# Substitutions in a minibinder against an archaeal PadR family regulator

The binder covered a largely hydrophobic surface of an archaeal PadR family transcriptional regulator, formed by helices near both ends of the target chain and bordered by a histidine-bearing loop. The 86-residue minibinder met this surface mainly through its third helix, with its first and second helices alongside.

Target sequence: MELARYTVRGLIGSVILHLLYRNPMHGYEIVNRIKELTGHSFGPGTIYPILYRMEEHGLIKSSWKKIGKRRMIKLYSLTEKGVETLNELKVLWREKLVKLIHSIIGH

Starting binder sequence: SLDGLSFEEKKKIYIEALRKLREILKEALKKLKKIPDIDPDIISDFEEGISAVNEALAHPNDLERMAFTIMMYYLMYRAVASEYLD

In silico complex, binder last:
């Protein structure tokens, strides 16, 4: 139960890094893109704490972007540390995917 | 390994993996539903996983989506199975 949710949260962090590598996004856009990419709907109560922890650890940063005359929205983007972490994760993901596929198909 | 495989070769492997994963999730769901006082969020997560696999199979040229779906839901399955089914 708790272990399963921690495993999924670790994957979601990697998905967020992947998404932000492509371009900066505000929180609702991240939520929608995670749903599209994974097929699983995570609410703001799950995603925003993950974003907070990622920013706390220096993987992402937020900045304010002006929309219209008096409106500001919070954009998230990768830090240099976030890019480095993503590059390391890509290697691990490639290796893990092969092992997972063998576990699913090749027994 | 997947290194050096063409787009079409990866596509075939991912589709096969997703089809088998769907059956794994369905079978696990049946067993989980028989556990007294099972957390209903676990049941919901497996139902959403089956739906996500079906959606990934409906877009078989989206290799990225298929790969993330395989990883996410096989890992979810192993975590839950290790606690409840193994």
């Amino acid at each position: 139960m708790e272990l399963a949710r921690y495993t999924v949260r670790g994957l979601i962090g990697s998905v967020i890094l992947h998404l932000l590598y492509r371009n900066p996004m505000h929180g609702y856009e991240i939520v929608n893109r995670i749903k599209e990419l994974t097929g699983h709907s995570f609410g703001p109560g799950t995603i925003y704490p993950i974003l907070y922890r990622m920013e706390e650890h220096g993987l992402i940063k937020s900045s304010w972007k002006k929309i219209g005359k008096r409106r500001m929205i919070k954009l998230y983007s990768l830090t240099e540390k976030g890019v480095e972490t993503l590059n390391e994760l890509k290697v691990l993901w490639r290796e893990k995917l092969v092992k997972l596929i063998h576990s699913i198909i090749g027994h | 390994s997947l290194d050096g495989l063409s787009f079409e070769e990866k596509k075939k492997i991912y589709i096969e993996a997703l089809r088998k994963l769907r059956e794994i999730l369905k079978e696990a769901l049946k067993k989980l539903k028989k556990i007294p006082d099972i957390d209903p969020d676990i049941i919901s997560d497996f139902e959403e996983g089956i739906s996500a696999v079906n959606e990934a199979l409906a877009h078989p040229n989206d290799l990225e989506r298929m790969a993330f779906t395989i990883m996410m839901y096989y890992l979810m399955y192993r975590a839950v199975a290790s606690e409840y089914l193994d």

All structures and changes in binding were computed, and none was checked by experiment. Each candidate was made from the best design so far, called the template, and compared with it. Headings give positions in the binder.

## E to D at position 64 and L to D at position 75

Binder E64 hydrogen-bonded to target H18 and lay against L37, while binder L75 contacted target T7 and L100. The pair was predicted to be harmless, and the template stayed. The shorter D64 hardly reached H18. D75 kept T7 and formed a salt bridge with target K96, which may have offset the lost contacts.

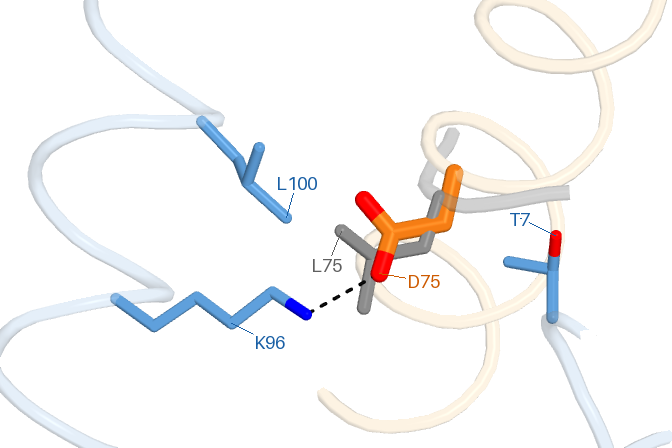
L to D at position 75 near target T7, K96 and L100, with the old side chain gray, the new one orange and target residues blue. Here and below, any dashes link polar atoms that lie close in one sampled model; the discussion ignores those that don't recur across predictions.

## Y to F at position 73 and Y to M at position 84

Binder Y73 rested on target H40 and hydrogen-bonded to it, whereas binder Y84 had no consistent partner. This candidate scored far below the template and could not be placed reliably. Losing the hydroxyl at 73 was a plausible cause, although neither substitution was tested alone.

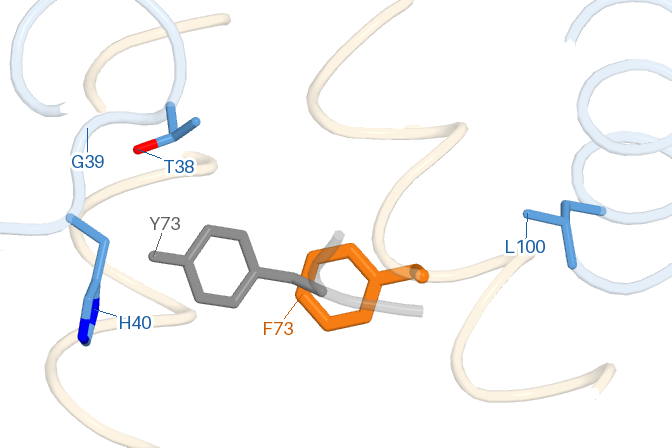
Y to F at position 73, laid onto the template's pose near target T38, G39, H40 and L100.

## Y to L at position 73 and Y to V at position 74

Next to binder Y73 and its bond to target H40, binder Y74 covered target L100, S103 and I104. Replacing both rings was predicted to weaken binding. L73 made no lasting contact, and V74 kept L100 and I104 but lost S103. The smaller, nonpolar side chains probably covered too little of the surface.

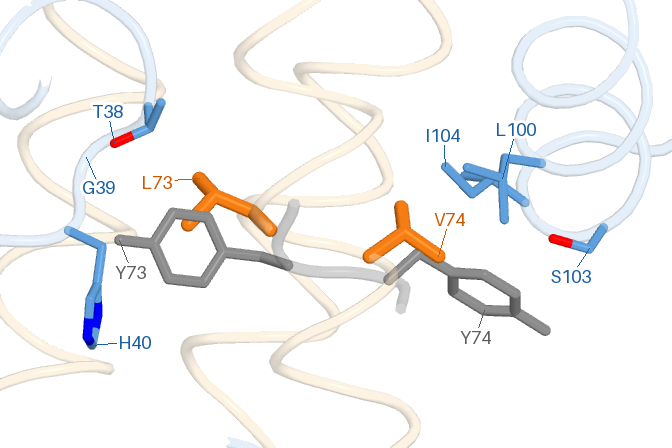
Y to L at position 73 and Y to V at position 74, with target T38, H40, L100, S103 and I104.

## D to V at position 41 and A to G at position 79

Binder D41 grazed target R5, and binder A79 sat against target L3 and A4. The candidate scored level with the template and was not kept. V41 still grazed R5, and G79 only brushed target M1 and A4, suggesting that this edge contributed little.

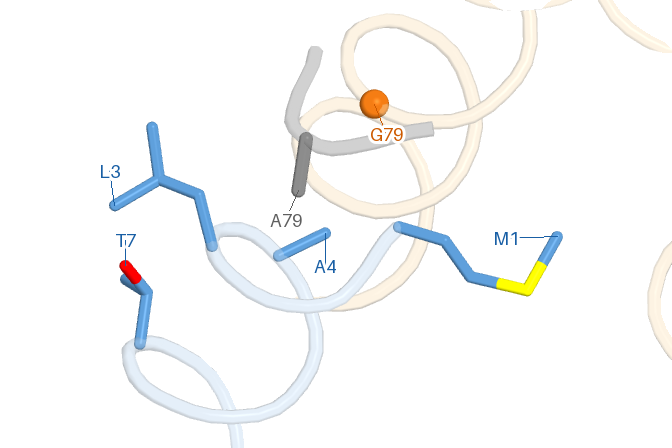
A to G at position 79, with target M1, L3, A4 and T7.

## E to D at position 48 and M to S at position 71

Binder E48 hydrogen-bonded to target H40, and binder M71 nestled among target W93, L97 and L100. The candidate underperformed in silico, with no dependable binding geometry. Aspartate may have been too short to reach H40, or serine too small and polar for the hydrophobic patch.

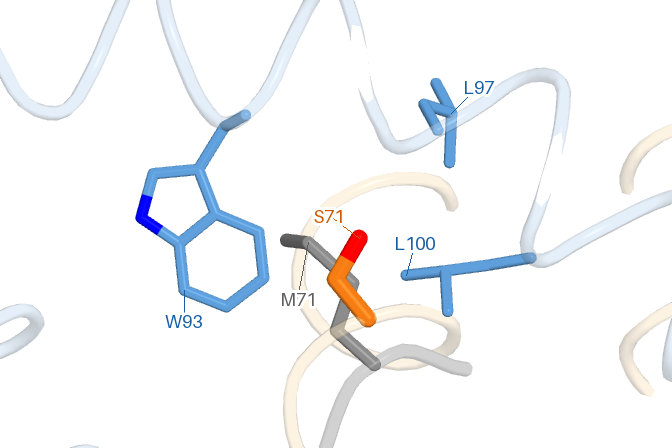
M to S at position 71, with target W93, L97 and L100.

## M to I at position 72

Binder M72 contacted target V8, L11, T38 and F42. Isoleucine made no appreciable difference to predicted binding and was not adopted. It retained all of these partners except F42, so the site appeared to tolerate another aliphatic side chain.

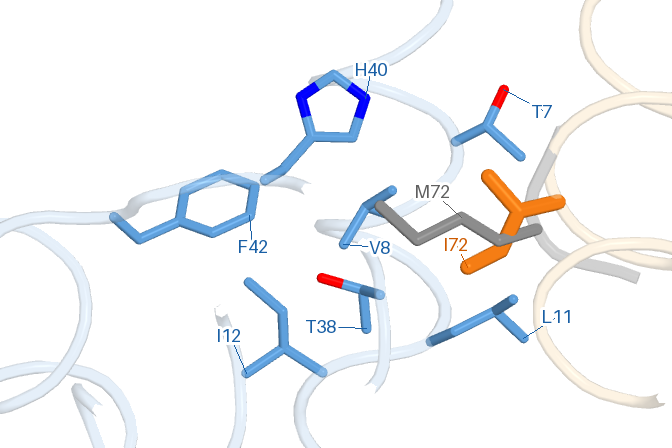
M to I at position 72, with target V8, L11, T38 and F42.

## F to R at position 68 and M to E at position 71

Binder F68 lay on target V15, H18 and L37, and binder M71 on target W93, L97 and L100. The substitutions were predicted to be very harmful, and the modelled complex was uncertain. Both put charges into the nonpolar center, where shedding water would probably be costly.

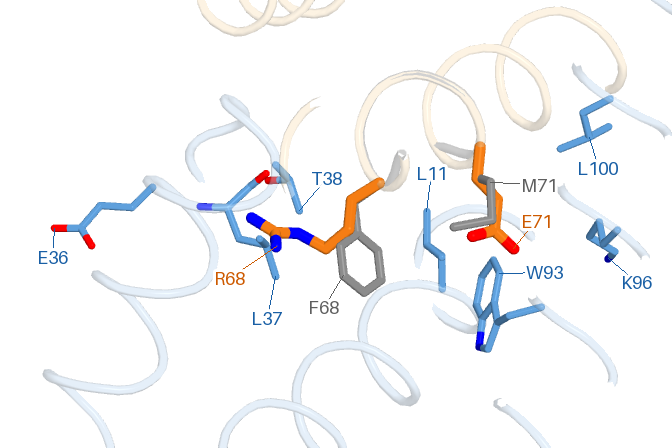
F to R at position 68 and M to E at position 71, laid onto the template's pose near target L11, L37, W93 and L100.

## D to E at position 45

Binder D45 only skimmed target H40. Lengthening it was neutral in silico, so the template was retained. E45 skimmed H40 too, and the extra methylene apparently found nothing new to contact.

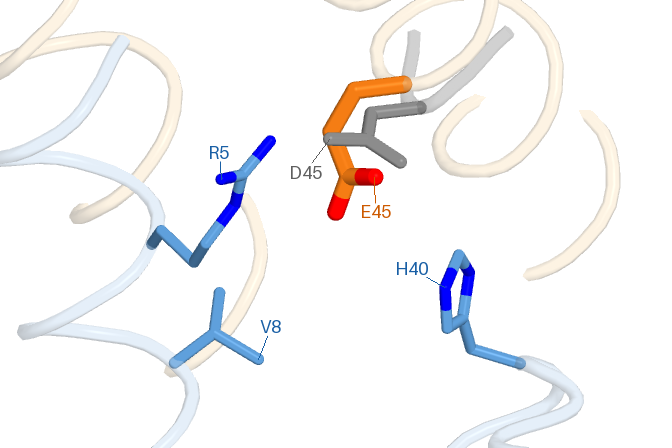
D to E at position 45, with target R5, V8 and H40.

## M to F at position 71

Binder M71 occupied the space between target W93, L97 and L100. Phenylalanine alone was predicted to weaken binding sharply and yielded no trustworthy placement. Hydrophobicity was thus not enough: the site probably needed a flexible chain that could fit where a rigid ring could not.

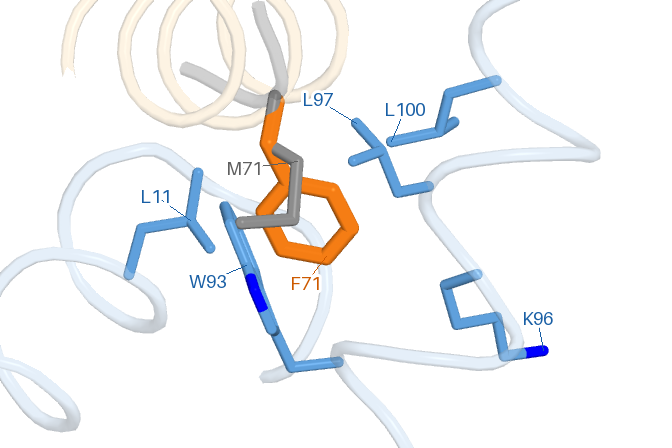
M to F at position 71, with target L11, W93, L97 and L100.

## R to L at position 65

Binder R65 hydrogen-bonded to the backbone of target E36. The leucine candidate scored below the template, and its position on the target was unresolved. Arginine's reach and positive charge may have suited this spot beside an acidic residue, and leucine offered neither.

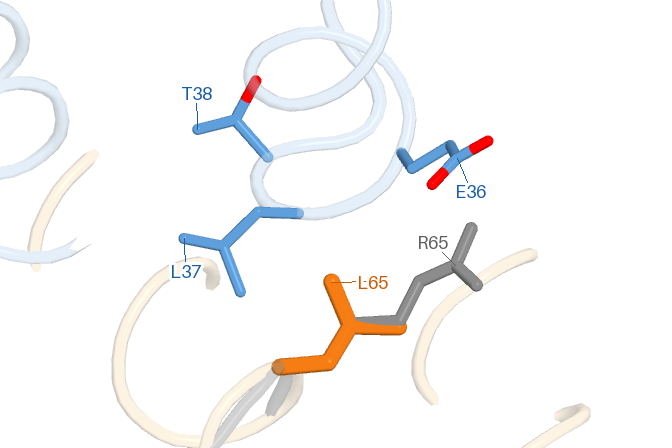
R to L at position 65, laid onto the template's pose near target E36, L37 and T38.

## E to Q at position 16 and A to G at position 79

Binder E16 leaned on target I105, and binder A79 on target L3 and A4. This candidate outperformed the template in silico and replaced it, carrying both substitutions forward. Q16 kept I105, G79 barely reached A4, and binder I24 gained target I104 and H107. Removing a charge beside I105 may have helped, since G79 had already appeared in a neutral pair, but neither change was isolated.

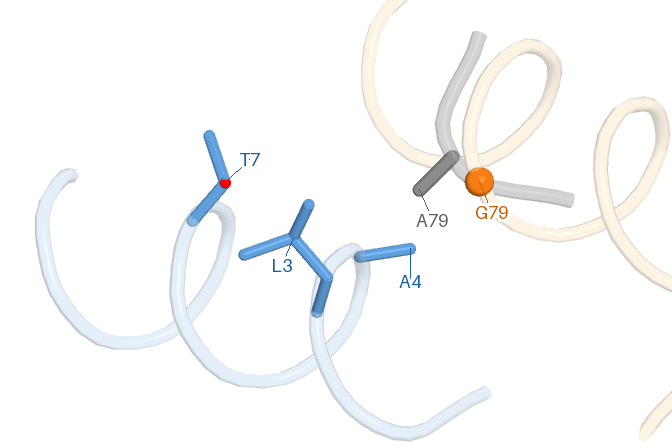
A to G at position 79, with target L3, A4 and T7.

## I to Q at position 24

In the new template, binder I24 rested against target I104 and H107. Glutamine was predicted to be harmful. It lost H107 and scarcely met I104, probably because a polar amide suited this hydrophobic contact poorly.

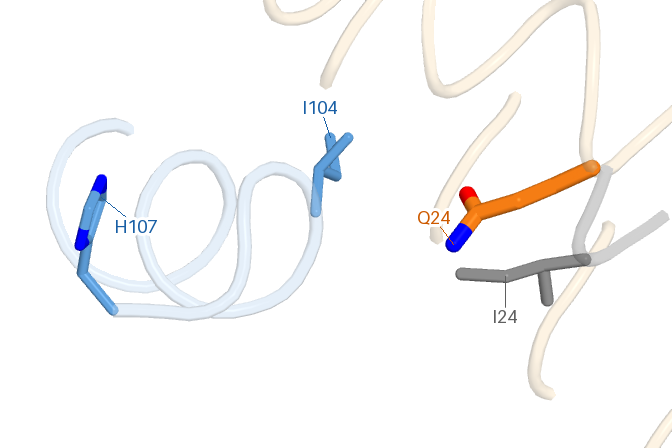
I to Q at position 24, with target I104 and H107.

## E to S at position 48 and F to Y at position 68

Binder E48 hydrogen-bonded to target H40, while binder F68 now contacted target L11, V15 and T38. Together the substitutions underperformed in silico. S48 bonded to the backbone of target G39 instead, and Y68 kept V15 but traded L11 and T38 for target H18 and W93. Either the lost H40 bond or the altered ring packing could have been responsible.

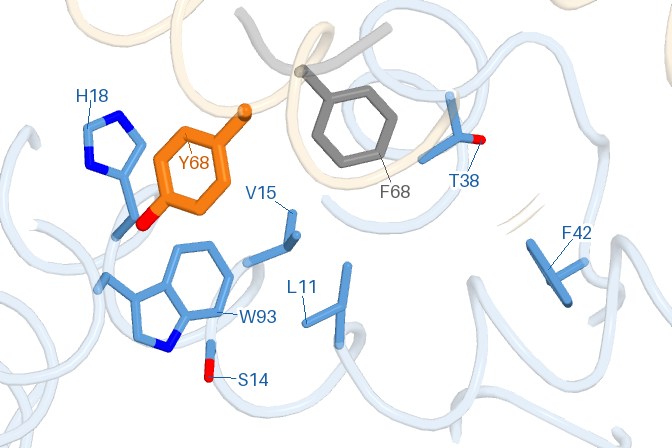
F to Y at position 68, with target L11, V15, H18, T38 and W93.

## M to L at position 72

Binder M72 touched target V8, L11 and F42 in this template. Leucine was predicted to strengthen binding, and the candidate became the template. L72 kept those contacts and added target T38 and H40, while binder E48 gained a bond to the backbone of target S41. Branching farther from the backbone than isoleucine, leucine probably filled the pocket better than either earlier residue.

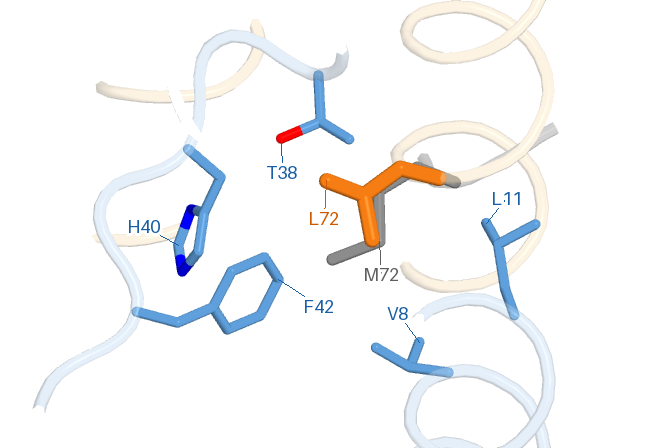
M to L at position 72, with target V8, L11, T38, H40 and F42.

## R to Q at position 78

Binder R78 lay close to target K96, another positive charge. Glutamine was predicted to be harmless but was not carried forward. It removed that pairing and lightly touched target L100, while binder I24 and Y77 lost target H107. Any repulsion may have been weak, or its relief offset by these losses.

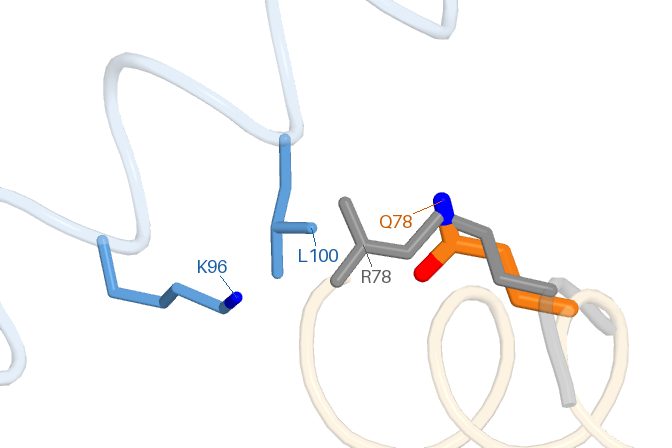
R to Q at position 78, with target K96 and L100.

## K to E at position 20 and D to E at position 45

Binder K20 lay along target I104, and binder D45 grazed target H40. The candidate scored below the template. E20 made only marginal contact with I104, E45 still grazed H40, and binder I24 and Y77 lost target H107. Because E45 had been neutral on an earlier template, the likelier cause was losing lysine's long aliphatic stem or its charge.

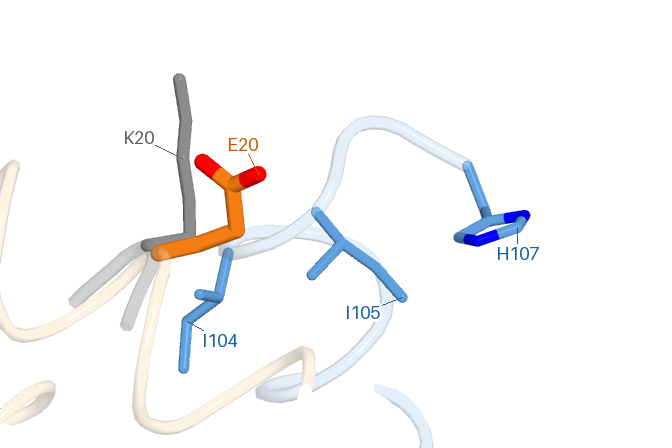
K to E at position 20, with target I104, I105 and H107.

## Q to I at position 16 and Y to H at position 73

Binder Q16 contacted target I105, and binder Y73 hydrogen-bonded to target H40. The pair scored far above the template and entered the new one. I16 offered I105 a fully nonpolar partner. H73 bonded to the backbone of target T38, a contact that binder T69 gave up. Better hydrophobic matching and a compact polar ring were both plausible contributors, and their shares remained unknown.

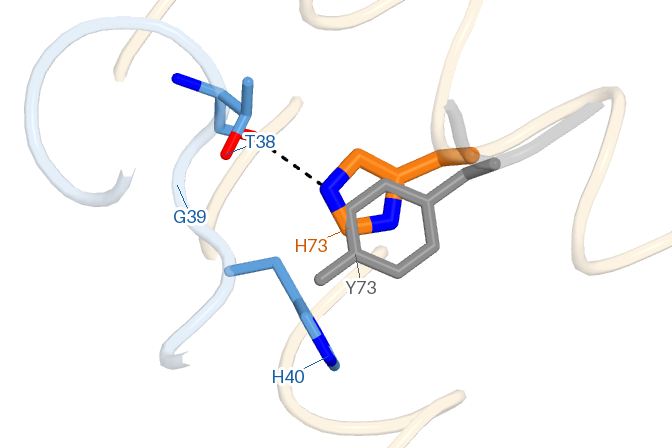
Y to H at position 73, with target T38, G39 and H40.

## I to N at position 24 and R to Y at position 65

Binder I24 contacted target I104 and H107, while binder R65 now only brushed target E36 and L37. The candidate underperformed severely in silico, and no credible complex emerged. Asparagine may have shared glutamine's drawback at 24, and arginine had already proved sensitive to replacement at 65.

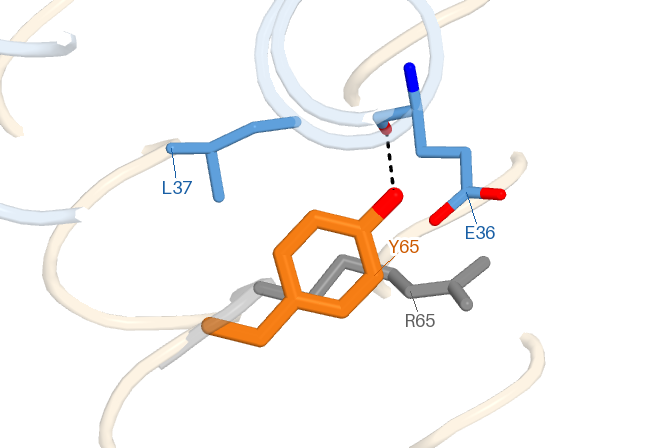
R to Y at position 65, with target E36 and L37.

## D to Y at position 45 and R to H at position 65

Binder D45 lightly touched target H40, as binder R65 did target E36 and L37. These substitutions were predicted to weaken binding greatly. Y45 spread over target M1, A4, G39 and H40 and hydrogen-bonded to R5 and H40, while H65 grazed target H18 and L37. Binder E48 lost its bonds to target H40 and S41. Displacing E48 or removing arginine may have outweighed the new contacts.

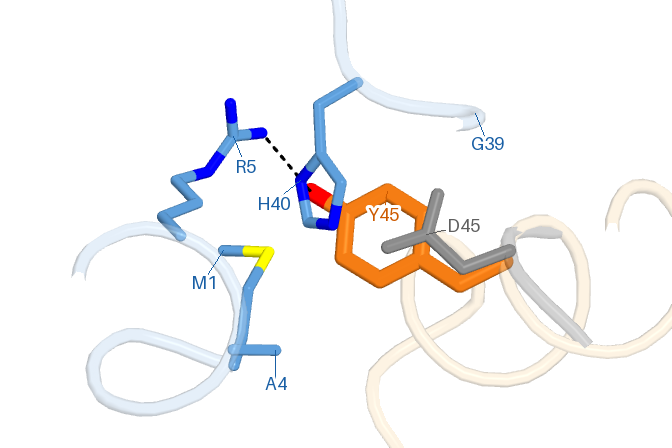
D to Y at position 45, with the old binder laid onto the new pose near target M1, A4, R5, G39 and H40.

## The final design

The best design carried four substitutions: E to I at position 16 (by way of Q), M to L at position 72, Y to H at position 73 and A to G at position 79. It scored far above the starting binder, and its interface was predicted with confidence.

Final binder sequence: SLDGLSFEEKKKIYIIALRKLREILKEALKKLKKIPDIDPDIISDFEEGISAVNEALAHPNDLERMAFTIMLHYLMYRGVASEYLD

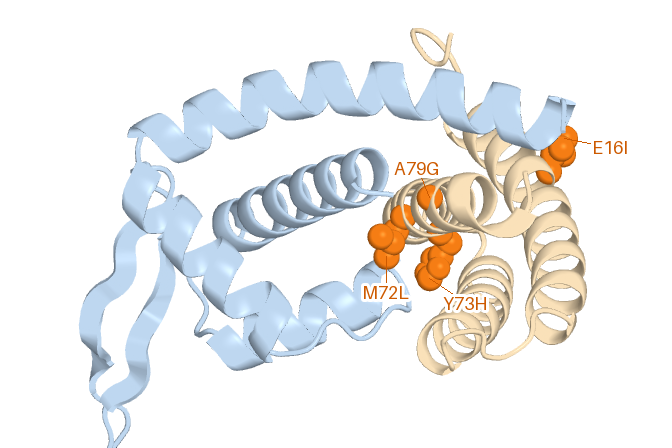
The final complex, with the target pale blue, the binder pale orange and side chains that differ from the start as orange spheres.

## What the predictions favored on this target

The predictions favored a closely fitted hydrophobic center: binder F68 against target L11 and V15, flexible M71 among target W93, L97 and L100, and L72 between target V8, L11 and F42. Binder Y74, I24 and I16 and the stem of K20 extended this coverage to target I104 and I105.

Around the target's histidine loop, they favored polar groups of suitable reach, with binder E48 bonding to target H40 and S41, and binder H73 to the T38 backbone. Arginine was preferred at binder position 65, although its sparse final contacts did not explain why. Binder positions 41, 64, 75, 78 and 79 appeared more tolerant of the changes tried.

The predictions argued against a rigid ring at binder position 71 and a polar amide at 24. Less certainly, because these came from paired substitutions, they disfavored charges at 68 and 71, a shorter side chain at 48, a purely nonpolar one at 73, an acid at 20 and a bulky residue at 45 that competed with E48 for the loop.